# Fitting a nanobody to a halobacterial zinc ribbon protein

A tryptophan on one of the target's helices marked this site, with leucines beside it and charged residues around the rim. The target was a TFIIB-type zinc ribbon-containing protein from Halobacteria, and the binder a 115-residue nanobody. All structures and binding outcomes here were computed, and would need experiments to confirm them.

Target sequence: MRIRGERECSDCGQRWSYYETGSVSCPACGSLRSTGVGEREQHTADPIELDLTRARELAGEDRWEEAIDEAVERCGEYVRRQGFVRGGELLAFNDTYLAAAELRAVARASERRPGIGLGSGATGVGVGPEAGSGTETKTGSSIGADDAEEIYLLALLRGADIGERPSTDVVPAIDAVRAARALAYASAVREYRREASAYLDDHPDPTATTVLGSIAEHTKRVQALDGNADVGTVETLVAATKDVGRAIRENEEGALATARDRLDRLSVL

Starting nanobody, numbered sequentially along the chain: QLQLVESGGGLVQAGGSMRLSCAASRNIAYSKVGWHRQAPGKQRELVAKINFFGTDYADSVKGRFTISRDNTKNTVYLQMNSLKVEDTAVYYCAAGRLFSSTAYWGQGTQVTVSS

Folding the sequences together gives this model.
């Protein structure tokens, strides 16, 4: 948790930052011998980027099962390694992290739904007997394969690695998808709150601590309901978490008041 | 329902160029769309396809044909360059949802390449 991330090479004297590079080897000479210089700082954030380029390439080739598997793996790796404290500084609660968590959760929920059509690679596109029928009405097993769910997954796959989250208006009206989304966001909020609270051990702020406590209570409630929460409720929780994070990072008094007001509206149930 | 109308076919000399159009009756920005062709006495074959993330081509047309899309016009194009007599066929546009095997087909447009 606390490390001396400022390094000095024992062989050549080159200095570098482990906080910024994630590298234990000297950038000048390749030596693995270094000493820490300066203070120990809190550090949880690996210098990792989310990259969905390969997943989108697979999707462009109509290899949808492979594209989704690739996206889920990249998002999972990113969420596991992306912390929120770098060399003693709290990072923003960013939309790339939220989008990655959501894409993984929604994609897994969609894979469990029968008849979604992810087996499209078995025959050539548009060459089968069904290609000429022109219309198909499905009941039961294909309800989740409607245009809204496909478009939602496309939007996440297109933009998650640049922090583009789809509008709340287009979240599919499918209980399993909404619950997966809600639980993914609740988990993300819990992780940020935990690290922000640890950050405040070195930067006391009693008001921020109180607001983070309220965030923790609402987060636990979403989890206790197994993700059965309104899209608006979940978005309010995320927005409050961003506000408190900004207040801590930028010393903005208005942001704490805004976060508290948002959370007060959720306390009514 | 989705309706597709091909246009732009006709007669062209070998080595020439031609552009086919496939106009859709509704938004196809999130659809997969393919151009297929059927020569006399042969089976229909995929020539080119496009979806939201990319394009792909049959080996026989790579480097000569280009598929593109104008979402504001709900239209997909097939630009055919360096045409060969072997490219003579009826060309069909097909479109469908990304995760579905269902496709809607146009009526076809004849392309004839003369030597």
């Amino acid at each position: 948790m606390r490390i001396r991330g400022e390094r000095e090479c024992s062989d050549c004297g080159q200095r570098w930052s482990y906080y910024e590079t994630g590298s234990v080897s000297c950038p000048a000479c390749g030596s693995l011998r270094s000493t820490g210089v300066g203070e120990r700082e809190q550090h949880t954030a690996d210098p990792i980027e989310l990259d969905l380029t390969r997943a989108r390439e697979l999707a462009g080739e109509d290899r949808w099962e492979e594209a989704i598997d690739e996206a889920v793996e990249r998002c999972g790796e990113y969420v596991r390694r992306q912390g929120f404290v770098r060399g003693g500084e709290l990072l923003a609660f960013n939309d790339t992290y939220l989008a990655a968590a959501e894409l993984r959760a929604v994609a897994r929920a969609s894979e469990r739904r029968p008849g979604i059509g992810l087996g499209s690679g078995a025959t050539g596109v548009g060459v089968g007997p069904e290609a000429g029928s022109g219309t198909e009405t499905k009941t039961g097993s294909s309800i989740g394969a409607d245009d809204a769910e496909e478009i939602y997954l496309l939007a996440l796959l297109r933009g998650a690695d640049i922090g583009e989250r789809p509008s709340t208006d287009v979240v599919p009206a499918i209980d399993a998808v909404r619950a997966a989304r809600a639980l993914a966001y609740a988990s993300a909020v819990r992780e940020y709150r935990r690290e922000a609270s640890a950050y405040l051990d070195d930067h006391p702020d009693p008001t921020a601590t109180t607001v983070l406590g309220s965030i923790a209570e609402h987060t636990k409630r979403v989890q206790a309901l197994d993700g059965n929460a309104d899209v608006g409720t979940v978005e309010t929780l995320v927005a409050a978490t961003k506000d408190v994070g900004r207040a801590i990072r930028e010393n903005e008094e208005g942001a704490l008041a805004t976060a508290r007001d948002r959370l007060d509206r959720l306390s009514v149930l | 329902q989705l309706q597709l109308v091909e246009s732009g076919g006709g007669l062209v000399q070998a080595g020439g160029s031609m552009r086919l159009s496939c106009a859709a009756s509704r938004n196809i920005a999130y659809s997969k769309v393919g151009w297929h062709r059927q020569a006399p006495g042969k089976q229909r074959e995929l020539v080119a396809k496009i979806n939201f993330f990319g394009t792909d081509y049959a080996d026989s047309v790579k480097g000569r044909f280009t598929i593109s899309r104008d979402n504001t016009k709900n239209t997909v194009y097939l630009q055919m360059n360096s045409l060969k007599v072997e490219d003579t066929a009826v060309y069909y546009c097909a479109a469908g949802r990304l995760f579905s095997s269902t496709a809607y087909w146009g009526q076809g447009t004849q392309v004839t390449v003369s030597s």

At the start, Phe53 of CDR2 and Leu98 and Phe99 of CDR3 gathered around the target's Trp64. The binder's Lys49 formed a salt bridge with target Asp62, and its Arg97 paired with target Asp147 and Glu150. Each round began from the best design so far, the parent sequence.

## Round 1: G54L+F99W

G54L+F99W likely made a far poorer binder than the parent sequence. Binder Gly54 had grazed target Gly60, while Phe99 had nestled among the target's Trp64, Ile116, Leu118 and Leu153. The variant could not be placed reliably. Both changes added bulk, so crowding was plausible at either position.

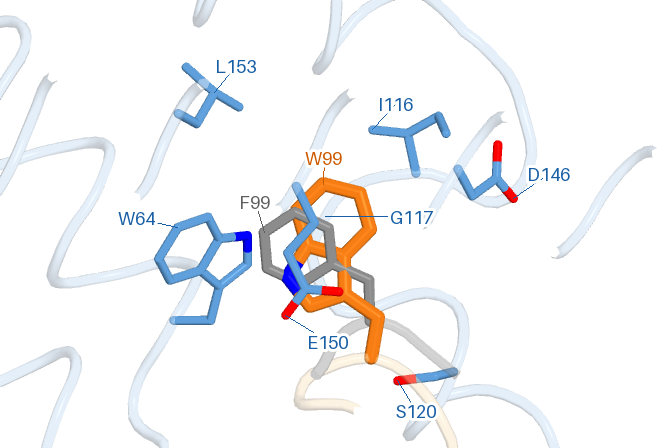
F99W near target Trp64, Ile116 and Glu150, with the old side chain gray, the new one orange and target residues blue. These views use one predicted model apiece and draw its polar contacts as dashes; some don't hold up in repeat predictions, and the text doesn't count them.

## Round 2: Y30A+F99W

Benchmarked against the parent sequence, Y30A+F99W ranked lower for predicted binding. Alanine removed the CDR1 ring that had covered target Ile151 and Leu154, and no dependable pose emerged. Tryptophan at binder position 99 was again a suspect, though the missing ring could equally have been responsible.

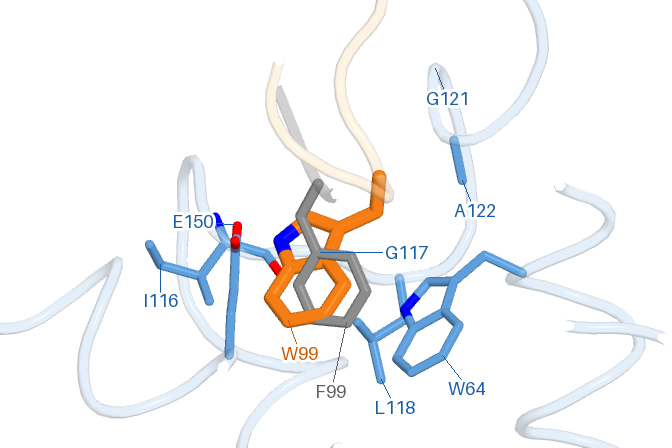
F99W with target Trp64, Ile116, Leu118 and Glu150.

## Round 3: F99M+A103P

For F99M+A103P, predicted binding stayed about the same, and the pair was not kept. In a shifted pose, the binder's Met99 held on to target Trp64, Glu150 and Leu153 but left the loop from Ile116 to Leu118. Binder Pro103 made no lasting contact. Elsewhere, its Lys32 and Lys49 gained contacts while Arg97 lost some packing, perhaps an even trade.

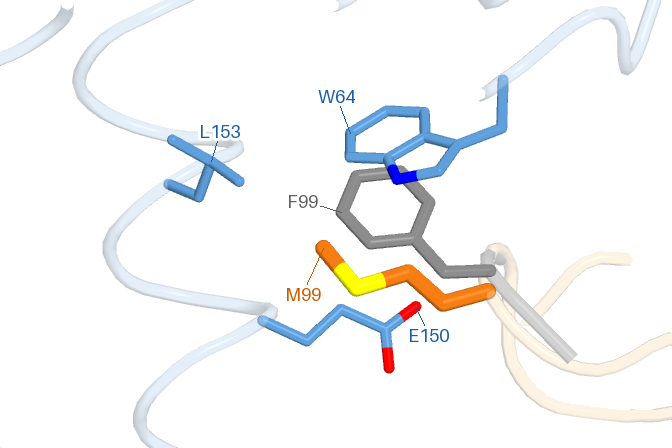
F99M with target Trp64, Glu150 and Leu153, the old binder laid onto the new pose.

## Round 4: F53I+F99Q

F53I+F99Q sharply lowered predicted affinity. Binder Phe53 had spanned two helical stretches of the target, from Arg56 and Ala59 across to Leu154, Leu157 and Arg158. With no trustworthy pose, I could only infer that a shorter side chain there, a polar amide in the greasy surroundings of Phe99, or both had undermined the core.

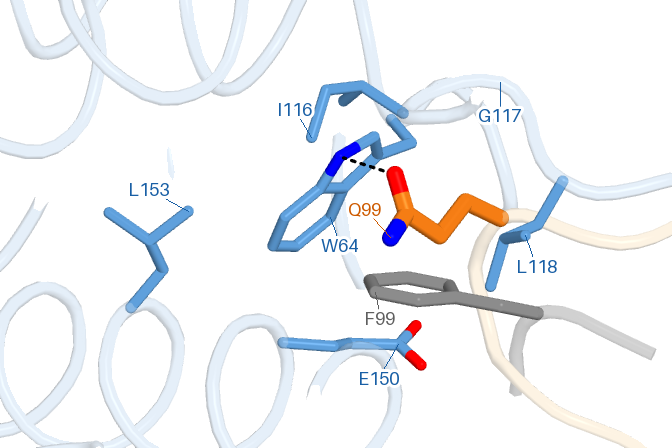
F99Q with target Trp64, Ile116, Leu118 and Leu153.

## Round 5: R26K+T102N

Against the target, the R26K+T102N form was predicted to perform on a par with the parent sequence, which stayed. Binder Arg26 had only brushed target Asp147, and lysine found no regular partner. As the pose moved, binder position 102 traded packing on target Glu136 for glancing contacts with Val125, Thr137 and Thr139. Both positions looked peripheral.

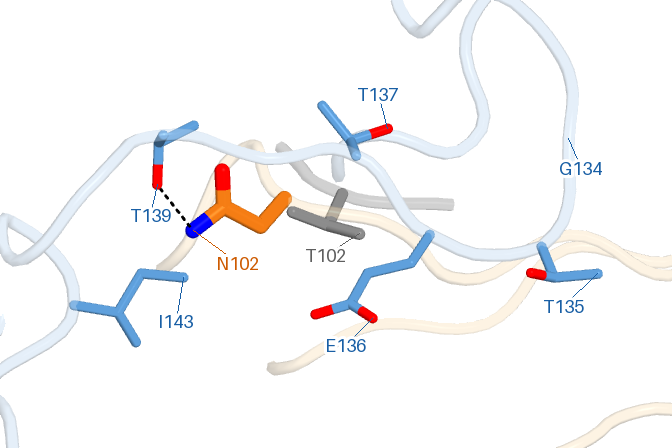
T102N with target Glu136, Thr137 and Thr139.

## Round 6: Y30F+F52L

Y30F+F52L likely made a better binder, and became the parent sequence. Without the hydroxyl, binder Phe30 still lay against target Ile151 and Leu154. In CDR2, Leu52 kept the old ring's contact with target Arg158 and also reached Leu154 as the pose adjusted. A closer nonpolar fit to this helix may have helped, but neither change was tested alone.

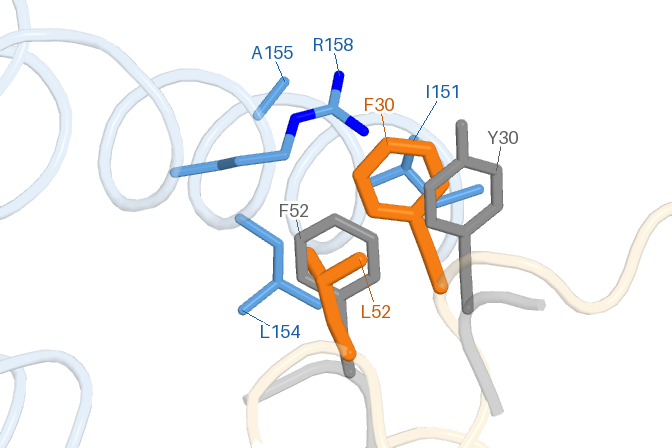
Y30F+F52L with target Ile151, Leu154, Ala155 and Arg158.

## Round 7: L98M

Compared with the parent sequence, L98M ranked about equally for predicted binding and was set aside. Like leucine, methionine packed against target Trp64 and Leu154 and made a backbone hydrogen bond to Glu150. An added backbone hydrogen bond to Trp64 brought no evident benefit.

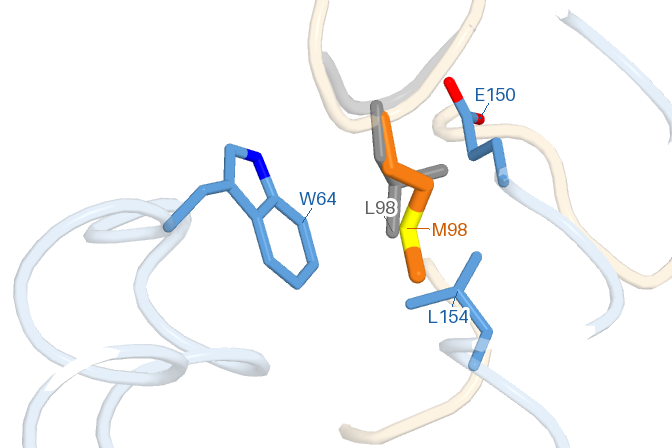
L98M with target Trp64, Glu150 and Leu154.

## Round 8: A29E+L98M

For A29E+L98M, predicted binding improved, and both changes were carried forward. Ala29 in CDR1 had made no stable contact, whereas glutamate formed a salt bridge with target Arg158. Binder Met98 repeated its previous contacts. Since L98M alone had been neutral, the new charge pair was the likely source of the gain.

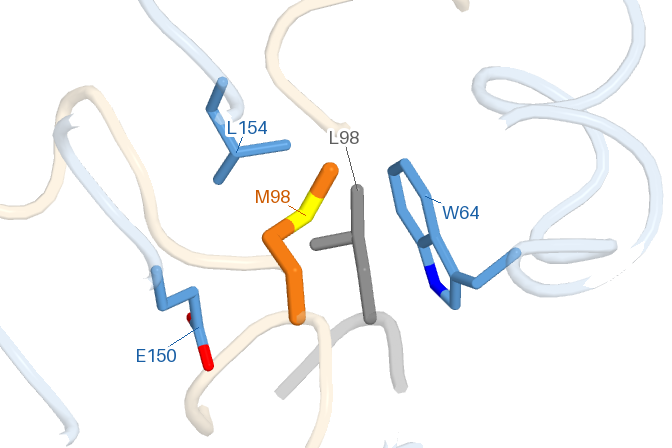
L98M beside target Trp64, Glu150 and Leu154.

## Round 9: K49I+F53D

K49I+F53D caused a large drop in computed affinity, and the model could not settle on a pose. Isoleucine removed the binder charge that had paired with target Asp62. Aspartate put a carboxylate where a ring had lain against target Trp64 and Leu157, probably a costly place to shed water. Either could have done the damage.

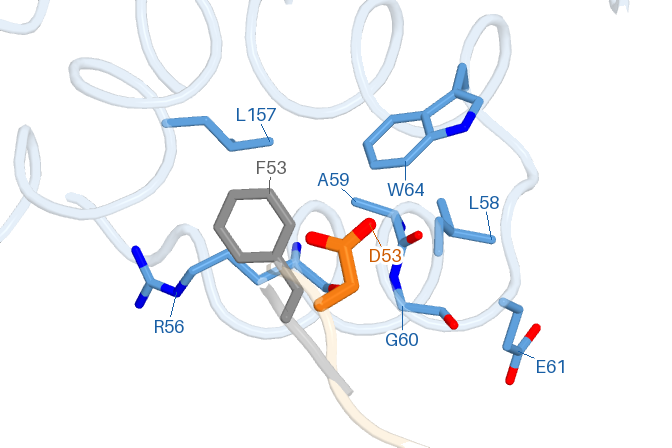
F53D with target Arg56, Ala59, Trp64 and Leu157, the variant laid onto the earlier pose.

## Round 10: F99M+T102G

The F99M+T102G form was predicted to outperform the parent sequence, and replaced it. Binder Met99 kept target Trp64, Leu118 and Glu150, exchanging Ile116 and Leu154 for Leu153. Binder Gly102 gave up a faint touch on target Gly124. These contacts did not explain the gain, and F99M had been neutral in different company in round 3, so neither change could claim it.

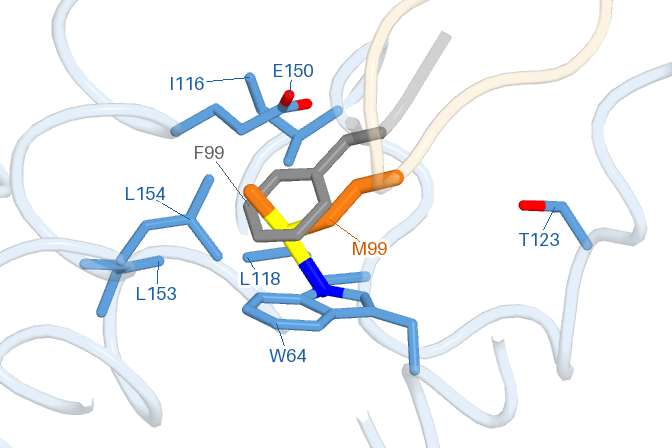
F99M with target Trp64, Leu118, Glu150 and Leu153.

## Round 11: K32L+F53L

K32L+F53L likely gave a much weaker binder. Lys32 in CDR1 had by now formed a salt bridge with target Asp62, which leucine could not supply. Leucine at binder position 53 stayed hydrophobic but lacked the ring's broad face. No convincing pose emerged, and the two losses could not be separated.

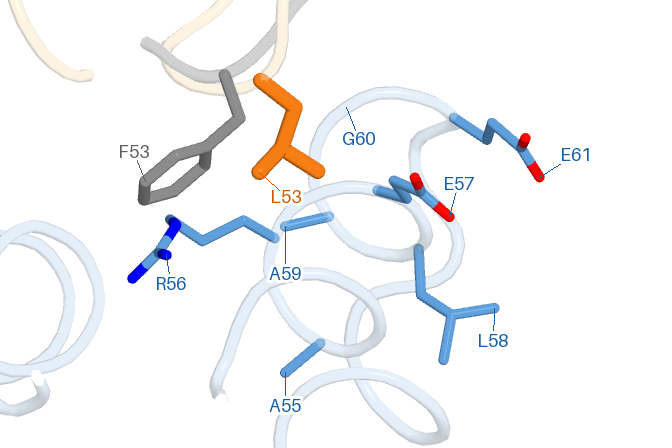
F53L with target Arg56, Ala59 and Gly60, the variant laid onto the earlier pose.

## Round 12: G102P+A103L

Set against the parent sequence, G102P+A103L ranked about level for predicted binding and was not adopted. Binder Pro102 skimmed the target loop from Gly124 to Gly126, while Leu103 lost alanine's marginal contact with target Glu136. This end of CDR3 seemed to offer little direct grip.

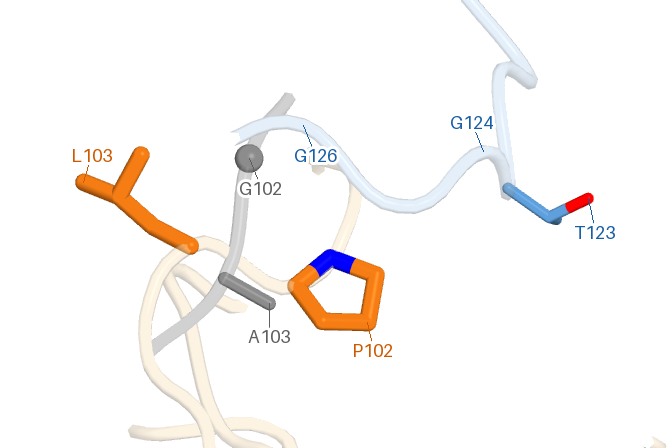
G102P+A103L with target Thr123, Gly124 and Gly126, the old binder laid onto the new pose.

## Round 13: F30Y+S100V

For F30Y+S100V, modelled binding was essentially unchanged, so the parent sequence stood. Binder Tyr30 still covered target Ile151, Leu154 and Ala155, but hydrogen-bonded to Arg158 instead of packing against it. Binder Val100 made only light contacts where serine had none that lasted. Either ring seemed acceptable at position 30.

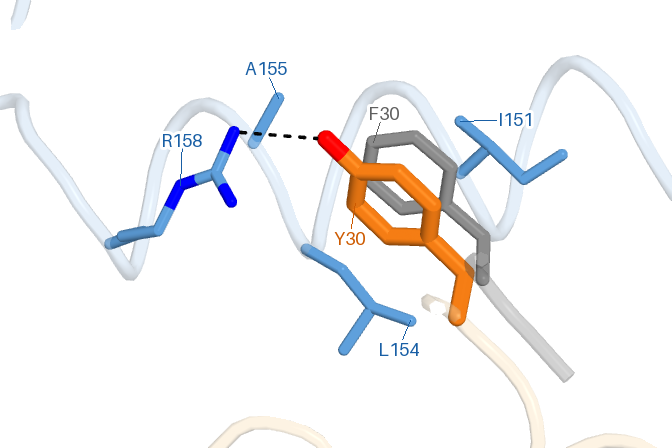
F30Y with target Ile151, Leu154, Ala155 and Arg158.

## Round 14: S100G

S100G left predicted affinity about where it was, and was not retained. The binder's serine had no consistent partner and glycine scarcely reached target Glu150, suggesting there was little to lose.

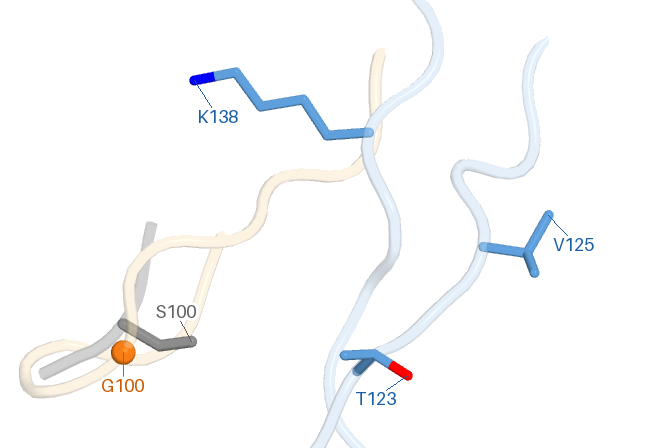
S100G with target Thr123, Val125 and Lys138.

## Round 15: G54A

The G54A form was predicted to bind better than the parent sequence, and was kept. Its methyl group turned a passing contact with target Gly60 into proper packing. The pose shifted, costing hydrogen bonds between binder Asn51 and target Ala59, and between binder Met99 and target Glu150. Filling a small gap apparently outweighed them; the leucine in round 1 may have been too large, although F99W clouded that comparison.

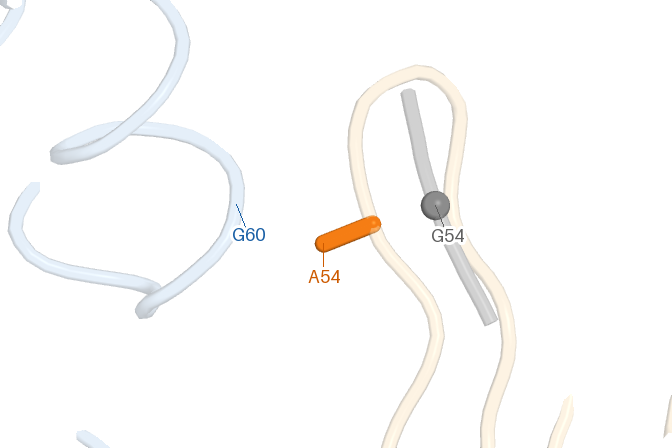
G54A with target Gly60.

## What this target wants from a binder

The best design carried A29E+Y30F+F52L+G54A+L98M+F99M+T102G. It ranked far above the start for predicted binding, with a confidently modelled interface.

Final sequence: QLQLVESGGGLVQAGGSMRLSCAASRNIEFSKVGWHRQAPGKQRELVAKINLFATDYADSVKGRFTISRDNTKNTVYLQMNSLKVEDTAVYYCAAGRMMSSGAYWGQGTQVTVSS

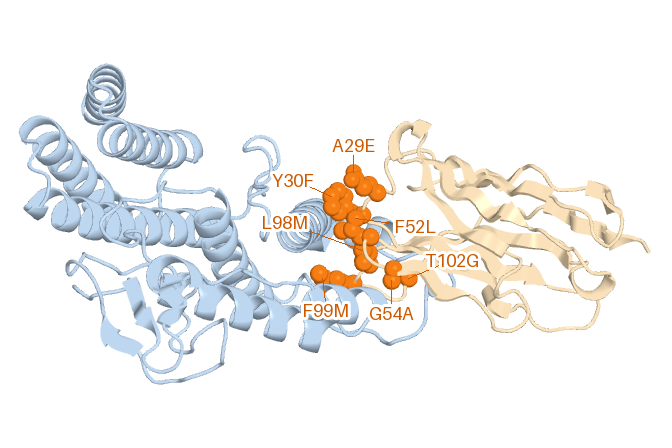
The whole final complex, with the target pale blue, the binder pale orange and side chains that differ from the start as orange spheres.

The predictions favored a hydrophobic core against target Trp64 and Leu154, built from binder Phe53, leucine or methionine at 98, and methionine or phenylalanine at 99. Beside it they favored an aromatic ring at 30, leucine at 52 (introduced together with Phe30), and a small alanine at 54.

Around the rim they favored complementary charges: binder Glu29 for target Arg158, binder Lys32 and Lys49 for target Asp62, and the never-varied binder Arg97 for target Asp147 and Glu150. Binder positions 26, 100, 102 and 103 tolerated the changes tried.

They disfavored every variant that replaced the binder's Phe53, removed either of those lysines, or introduced Ala30, Leu54, Trp99 or Gln99. Those changes all came in pairs, so individual blame remained uncertain, but the cautious course was to keep the core's shape and its surrounding charges, and add small, well-matched contacts at the edge.